The target is a TlpA family protein disulfide reductase from Gammaproteobacteria.

Target sequence: MPVSLTFNRALGALGLWSLLMAPASALSLGERAPAFSATTLSGEPVALAEVFGKRPVYLKFWATWCRYCVYELPHAQSLYDAYGEQVLVLMVNVGLNDSEENIRRVYAEQGVNLPTIIDTDGDIVAHYGVVGTPNHVLIDTEGRVQYRTFLATDELDRQVAELAQSQRQPQEVRP

Starting binder: MLSREEIKEIAKKLFEEMIEKLKKEGKNPEFYLKNKEQYEQIFYEMILAVQENGLLDDLPEIAENFILFNLYLKR

A model of the two together, with the target as the first chain:
Amino acid sequence: MPVSLTFNRALGALGLWSLLMAPASALSLGERAPAFSATTLSGEPVALAEVFGKRPVYLKFWATWCRYCVYELPHAQSLYDAYGEQVLVLMVNVGLNDSEENIRRVYAEQGVNLPTIIDTDGDIVAHYGVVGTPNHVLIDTEGRVQYRTFLATDELDRQVAELAQSQRQPQEVRP
Amino acid sequence: MLSREEIKEIAKKLFEEMIEKLKKEGKNPEFYLKNKEQYEQIFYEMILAVQENGLLDDLPEIAENFILFNLYLKR
Repeated sequence: MPVSLTFNRALGALGLWSLLMAPASALSLGERAPAFSATTLSGEPVALAEVFGKRPVYLKFWATWCRYCVYELPHAQSLYDAYGEQVLVLMVNVGLNDSEENIRRVYAEQGVNLPTIIDTDGDIVAHYGVVGTPNHVLIDTEGRVQYRTFLATDELDRQVAELAQSQRQPQEVRP
Repeated sequence: MLSREEIKEIAKKLFEEMIEKLKKEGKNPEFYLKNKEQYEQIFYEMILAVQENGLLDDLPEIAENFILFNLYLKR
């Protein structure tokens, strides 16, 4: 007679609830990057599922109230200027206590103009395991996580350049 | 240069600071307390990155950004 069946369903519910509340885990190197679709603040559509397999992606997760993120904006602009044709450079505003107006004001103050989306629903932040800003994710041409760092680093720059260079060299056909 | 033990101690202090700020904002810190070891590791990794980039003078500001991120999340 199993009052225990009812008890087991209650325990299962508590267990699932606890698991659903666990913090997001950072993406591991080599893991498939989560795909998403969005429209940039300039109206350009972005669909990562259509980019994977074609060119690398660099994502910067940031907010206007994150002063160190703002200090990094000129660096992000320099990567975009150097490699934006070979690498999809995309600023992902985390959508927490922020707005398009705030972003445009900060860009004007910093003299930058970068492709930008806002994670209004929090799904991109959650799927990417972002636990703070700044956060940088470099995705290789095949759509796998190649590098992650909290802060812009020389190693990030080196790897972005390396991936961009591989996009400029056509595959040779043997005679 | 901070030793690994010094970094661990700073990470614990940053976690406690985050908990205190959540309480001051009237937010329930239980989610973070249940995941204390994971969040201490997150702060540890952030401090390592700050040190590796020669940015320890900026650590208070960088840590504040991480704490604000969590204060603004709806939990």

Every structure here is predicted, and every effect on binding is a computational judgment of the interface, not a measurement.

## Step 1: Two phenylalanines

Q: Do the binder mutations Phe31 to Trp and Phe69 to Ile leave predicted affinity intact?

A: No, it drops sharply. On the binder's third helix, Phe69 fills a largely hydrophobic target pocket formed by Val94, Leu96, Val125 and Val130 through Thr133. Isoleucine reaches only the target's Trp65, Gly132 and Thr133. Binder Trp31 trades target Met21, Ala22 and Pro23 for Ala24, and the binder shifts. Either mutation could be responsible, and neither is kept.

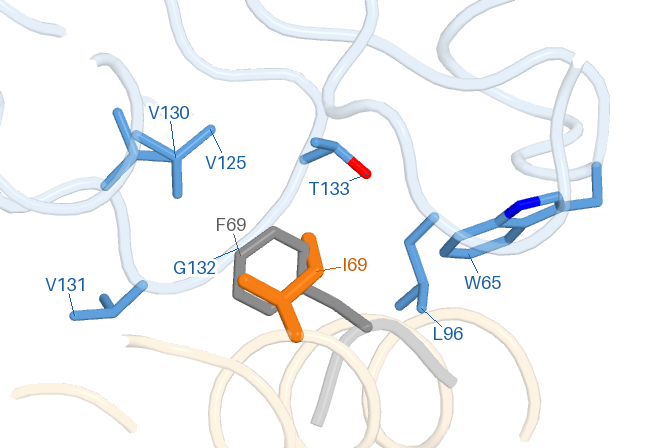
Phe69 to Ile, with the old side chain gray, the new one orange, and target residues including Trp65, Gly132 and Thr133 blue. In every panel, a dashed line is a polar contact in that particular model; some don't hold up in repeat predictions, and the text doesn't count them.

## Step 2: One smaller, one larger

Q: Is predicted binding diminished with Phe66 to Leu and Leu73 to Trp?

A: Yes, it is diminished. Binder Phe66 lies against target Gly132, Thr133 and Phe150, whereas leucine reaches only Phe150. Near the binder's end, Trp73 adds target Gly122 and Val125, but the extra contact does not rescue the pair.

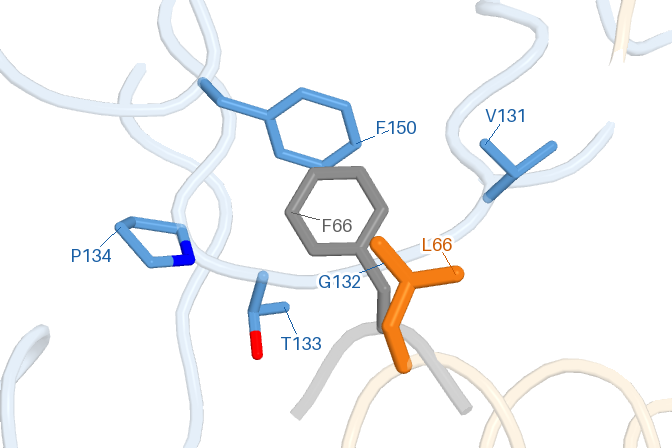
Phe66 to Leu beside target Gly132, Thr133 and Phe150.

## Step 3: A salt bridge

Q: Does Glu61 to Ile make the binder less effective in the predictions?

A: No, more effective, and Ile61 enters the working design. Isoleucine gives up a salt bridge to target Arg67 and contact with target Tyr71, but still rests against the arginine. Binder Glu64 takes over the bridge, so the design may gain a nonpolar contact without sacrificing the charge pair.

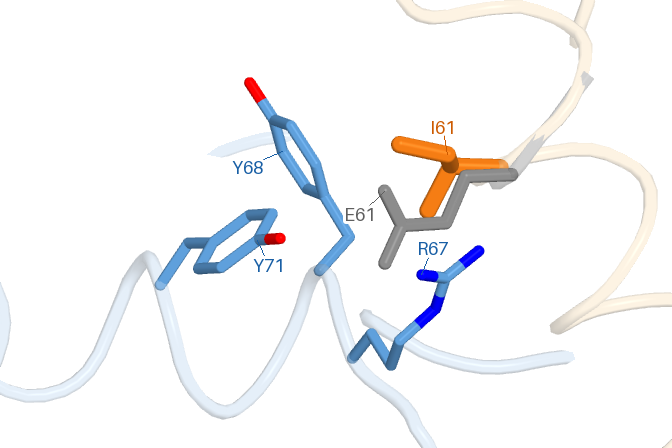
Glu61 to Ile beside target Arg67, Tyr68 and Tyr71.

## Step 4: Along the second helix

Q: Does predicted affinity hold with Ala49 to Glu and Asn53 to Gln?

A: It actually increases, and both join the working design. Binder Ala49 only grazes the target, while glutamate reaches far enough to hydrogen-bond with target Thr149 and the backbone of Phe150. Binder Gln53 keeps the contact with target Thr153, and the binder's Glu64 bridge disappears. The new hydrogen bonds are a plausible cause, though neither mutation is tested alone.

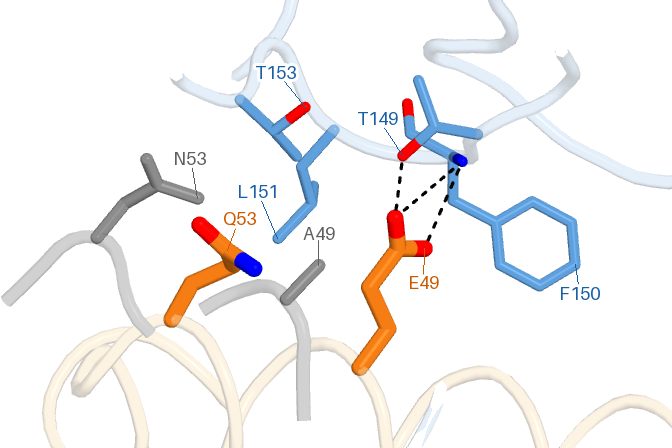
Ala49 to Glu and Asn53 to Gln beside target Thr149, Phe150 and Thr153.

## Step 5: Replacing two rings

Q: Is modelled binding diminished by Phe66 to Glu and Tyr72 to Met?

A: Yes, greatly. Binder Glu66 loses target Thr133 and Phe150, and probably puts a charge where water cannot easily stabilize it. Binder Met72 still touches target Trp65 and Asn97, but lacks tyrosine's hydrogen bond to the latter.

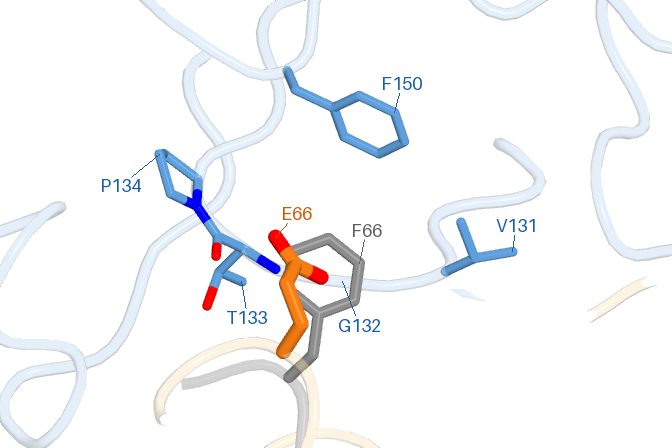
Phe66 to Glu beside target Gly132, Thr133 and Phe150.

## Step 6: Larger relatives

Q: Are Asn65 to Gln and Phe69 to Trp predicted to make the binder less effective?

A: Yes, far less effective. Binder Gln65 loses a hydrogen bond to the backbone of target Arg67. Tryptophan touches the same pocket residues as phenylalanine, but the binder moves, perhaps to accommodate the added bulk.

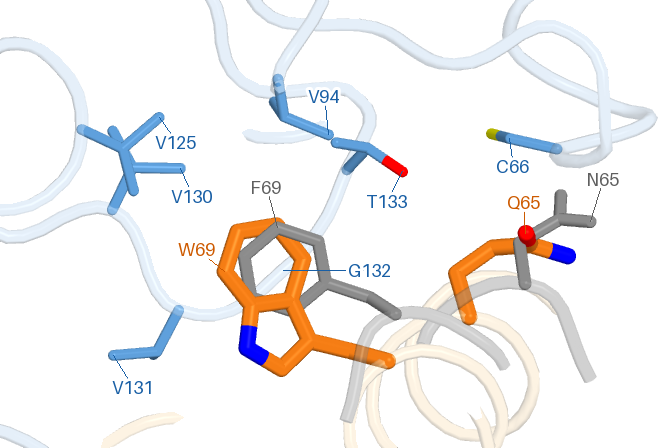
Asn65 to Gln and Phe69 to Trp beside target Cys66, Val94 and Val130.

## Step 7: Arginine at position 72

Q: Does Tyr72 to Arg leave predicted affinity intact?

A: Yes, it is about the same. Arginine loses the hydrogen bond to target Asn97 but lies against target Trp65, Leu96 and Asn97, so its long side chain may stand in for the ring. The working design keeps tyrosine.

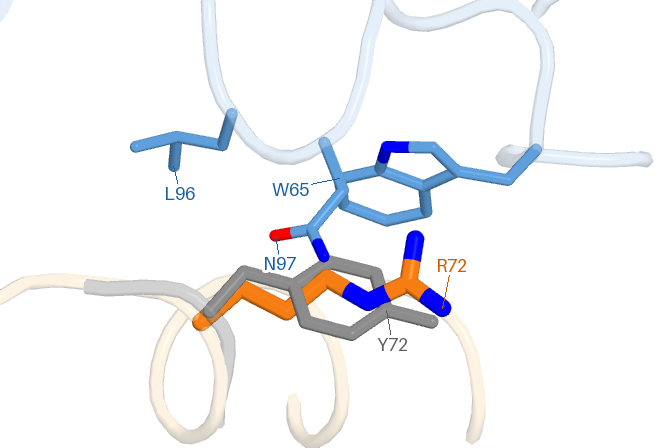
Tyr72 to Arg beside target Trp65, Leu96 and Asn97.

## Step 8: Aromatics on the second helix

Q: Is predicted binding diminished in the variant with Glu49 to Phe and Gln53 to Tyr?

A: Yes, it is weaker. Binder Phe49 touches target Phe150, Leu151 and Thr153, but cannot make glutamate's hydrogen bonds. Tyrosine stays against target Thr153 while the binder repositions. Nonpolar contact seems a poor substitute for polar bonds here.

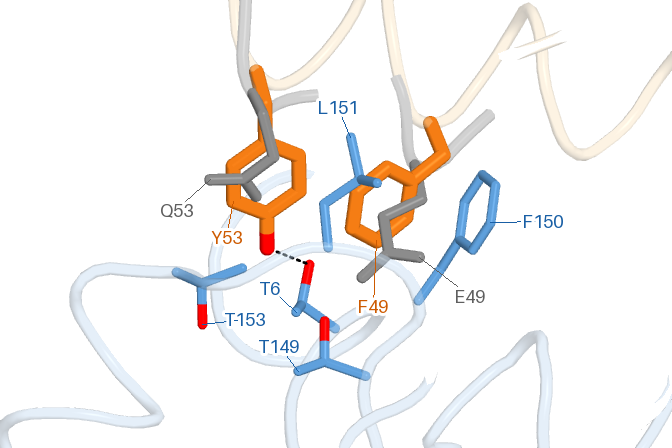
Glu49 to Phe and Gln53 to Tyr beside target Thr149, Phe150 and Thr153.

## Step 9: Shorter amide, bigger ring

Q: Do Gln38 to Asn and Phe69 to Trp render the modelled binder less effective?

A: Yes, by a wide margin. Binder position 38 loses only a glancing contact. Binder Trp69 hydrogen-bonds to the backbone of target Val131, but binder Asn70 loses its own bond to that backbone. Both Trp69 variants fare badly, which suggests the ring is too large, although each carries another mutation.

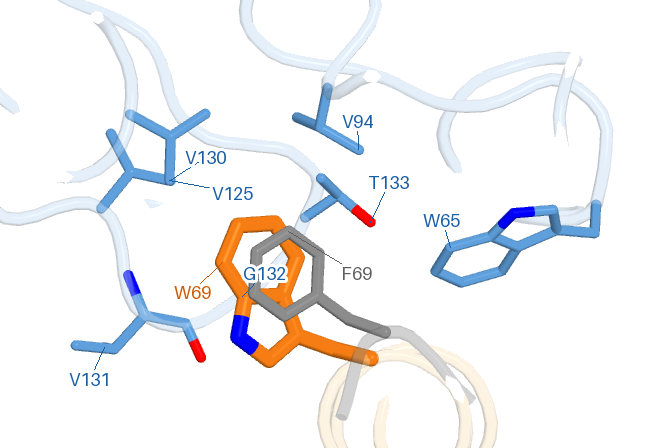
Phe69 to Trp beside target Val94, Val125 and Val131.

## Step 10: Positions 52 and 66

Q: Do Glu52 to Asp and Phe66 to Trp preserve predicted affinity?

A: No, it drops. Binder position 52 makes no lasting target contact either way. Binder Trp66 gains a hydrogen bond to the backbone of target Thr133, while binder Asn70 again loses its bond. The larger ring may disturb its neighbours' fit.

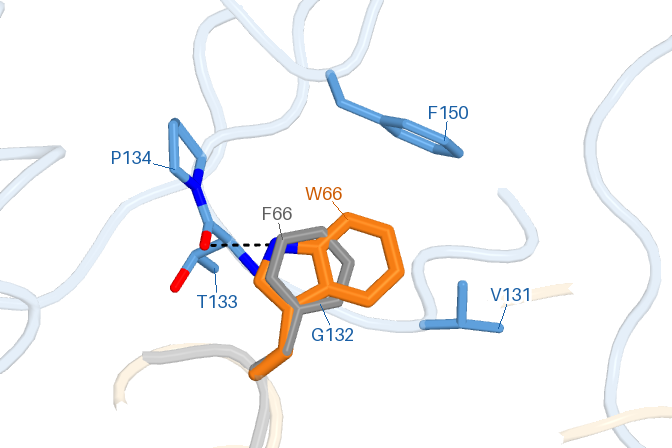
Phe66 to Trp beside target Val131, Thr133 and Phe150.

## Step 11: Glycine at position 69

Q: Is computed binding diminished by Phe69 to Gly?

A: Yes, severely. Glycine has no side chain to fill the pocket and only brushes target Trp65. The binder shifts, and its Tyr72 loses the hydrogen bond to target Asn97. This lone mutation is the clearest evidence that Phe69 anchors the binder.

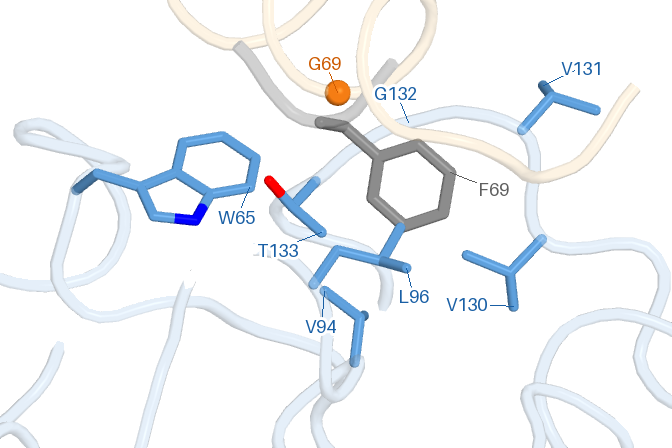
Phe69 to Gly beside target Trp65, Val94 and Leu96.

## Step 12: Positions 48 and 62

Q: Are Leu48 to Asp and Ile62 to Phe expected to make binding less effective?

A: Yes, less effective, and the contacts do not explain why. Binder Phe62 touches target Tyr68 and Leu151 just as isoleucine does, and binder position 48 has no persistent target contact. Aspartate is a poor helix former, which might contribute.

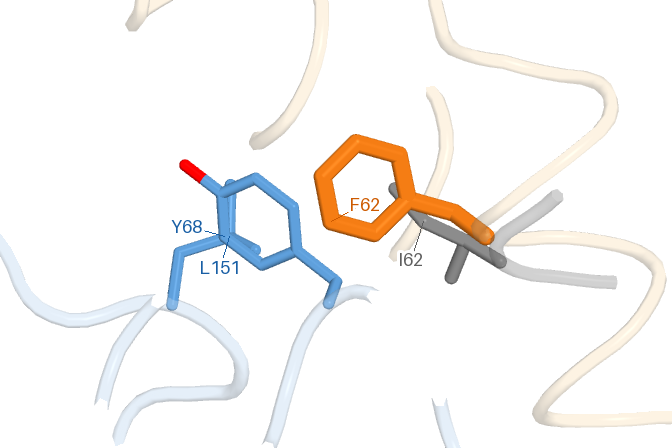
Ile62 to Phe beside target Tyr68 and Leu151.

## Step 13: A charge and a hydroxyl

Q: Do Glu49 to Arg and Phe69 to Tyr leave predicted affinity intact?

A: No, it falls steeply. Binder Arg49 loses the hydrogen bonds to target Thr149 and Phe150, touching only Leu151, and the binder shifts. Its Tyr69 keeps most pocket contacts and hydrogen-bonds to the backbone of target Val130.

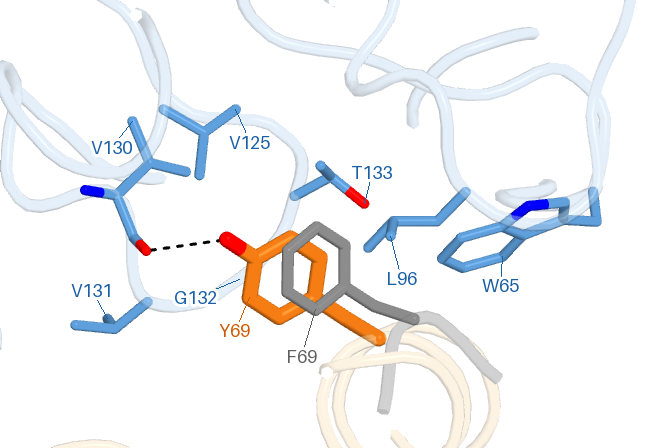
Phe69 to Tyr beside target Leu96, Val125 and Val130.

## Step 14: Trading rings

Q: Is predicted binding diminished with Phe69 to Tyr and Tyr72 to Phe?

A: No, it is roughly unchanged, and the working design stays as it is. Binder Tyr69 again bonds to target Val130, while binder Phe72 loses the hydrogen bond to target Asn97 but adds contact with Leu96. This points to binder Arg49 as the likelier problem in step 13, unless Phe72 compensates here.

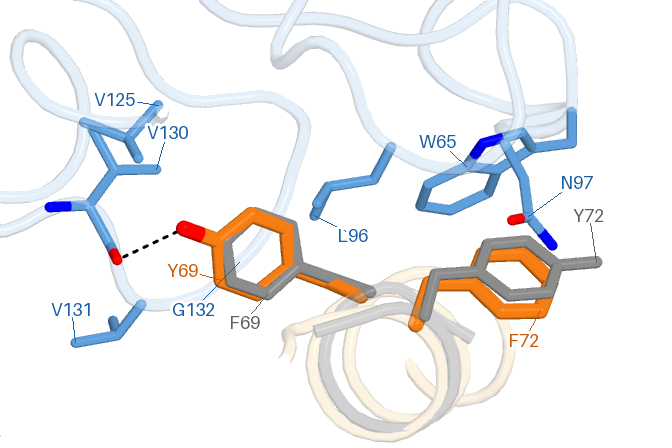
Phe69 to Tyr and Tyr72 to Phe beside target Trp65, Asn97 and Val130.

## Step 15: Rings with nitrogen

Q: Do Phe69 to His and Tyr72 to Trp make the binder less effective in the predictions?

A: Yes, less effective. Binder His69 also bonds to the backbone of target Val130, but loses target Val125 and Thr133. A smaller, more polar ring probably suits this pocket less well. Binder Trp72 also gives up the hydrogen bond to target Asn97.

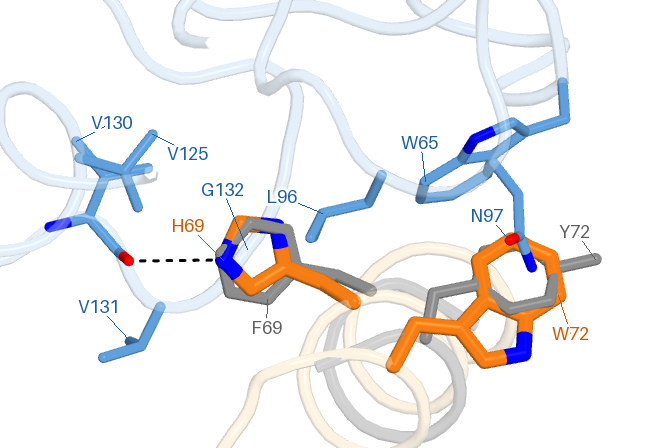
Phe69 to His and Tyr72 to Trp beside target Trp65, Asn97 and Val130.

## Step 16: Positions 41 and 45

Q: Does predicted affinity stay intact with Gln41 to Tyr and Glu45 to Arg?

A: Yes, it is about the same, and neither is adopted. Binder position 41 still has no stable target contact. Binder Arg45 settles against target Phe150, perhaps offsetting contacts lost by binder Phe31 and Asn70.

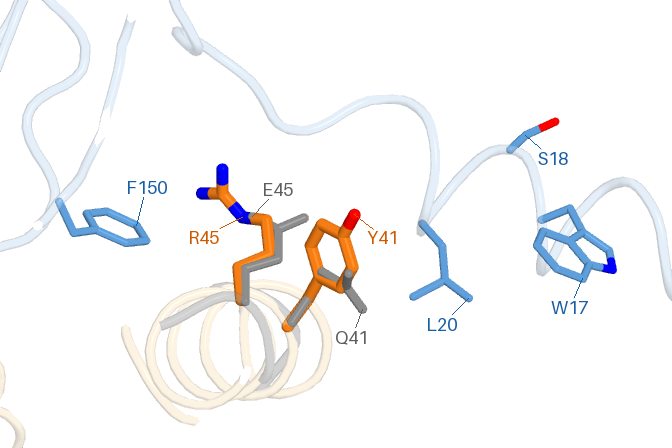
Gln41 to Tyr and Glu45 to Arg with target Trp17, Leu20 and Phe150.

## What this target wants

The best design carries Ala49 to Glu, Asn53 to Gln and Glu61 to Ile. Its interface is confidently modelled, and it is predicted to bind far better than the start.

Final binder: MLSREEIKEIAKKLFEEMIEKLKKEGKNPEFYLKNKEQYEQIFYEMILEVQEQGLLDDLPIIAENFILFNLYLKR

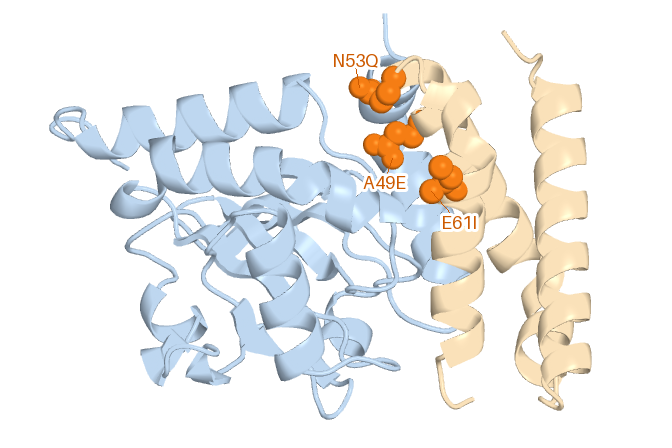
The final complex, with the target pale blue, the binder pale orange and the mutated side chains as orange spheres.

The predictions favor phenylalanine at binder position 69, in the target's valine-rich pocket, and at 66, against target Gly132, Thr133 and Phe150. Tyrosine is tolerated at 69 alongside binder Phe72. Every other replacement tried at these two positions, whether smaller, larger or charged, appears only in designs with weaker predicted binding, even when it adds a hydrogen bond.

Around that core, they favor binder Glu49, hydrogen-bonded to target Thr149 and the Phe150 backbone, together with binder Gln53. Variants carrying phenylalanine or arginine at 49 fare worse. Binder position 61 prefers nonpolar isoleucine to glutamate, despite facing target Arg67. Binder position 72 is more forgiving, accepting tyrosine or arginine against target Trp65.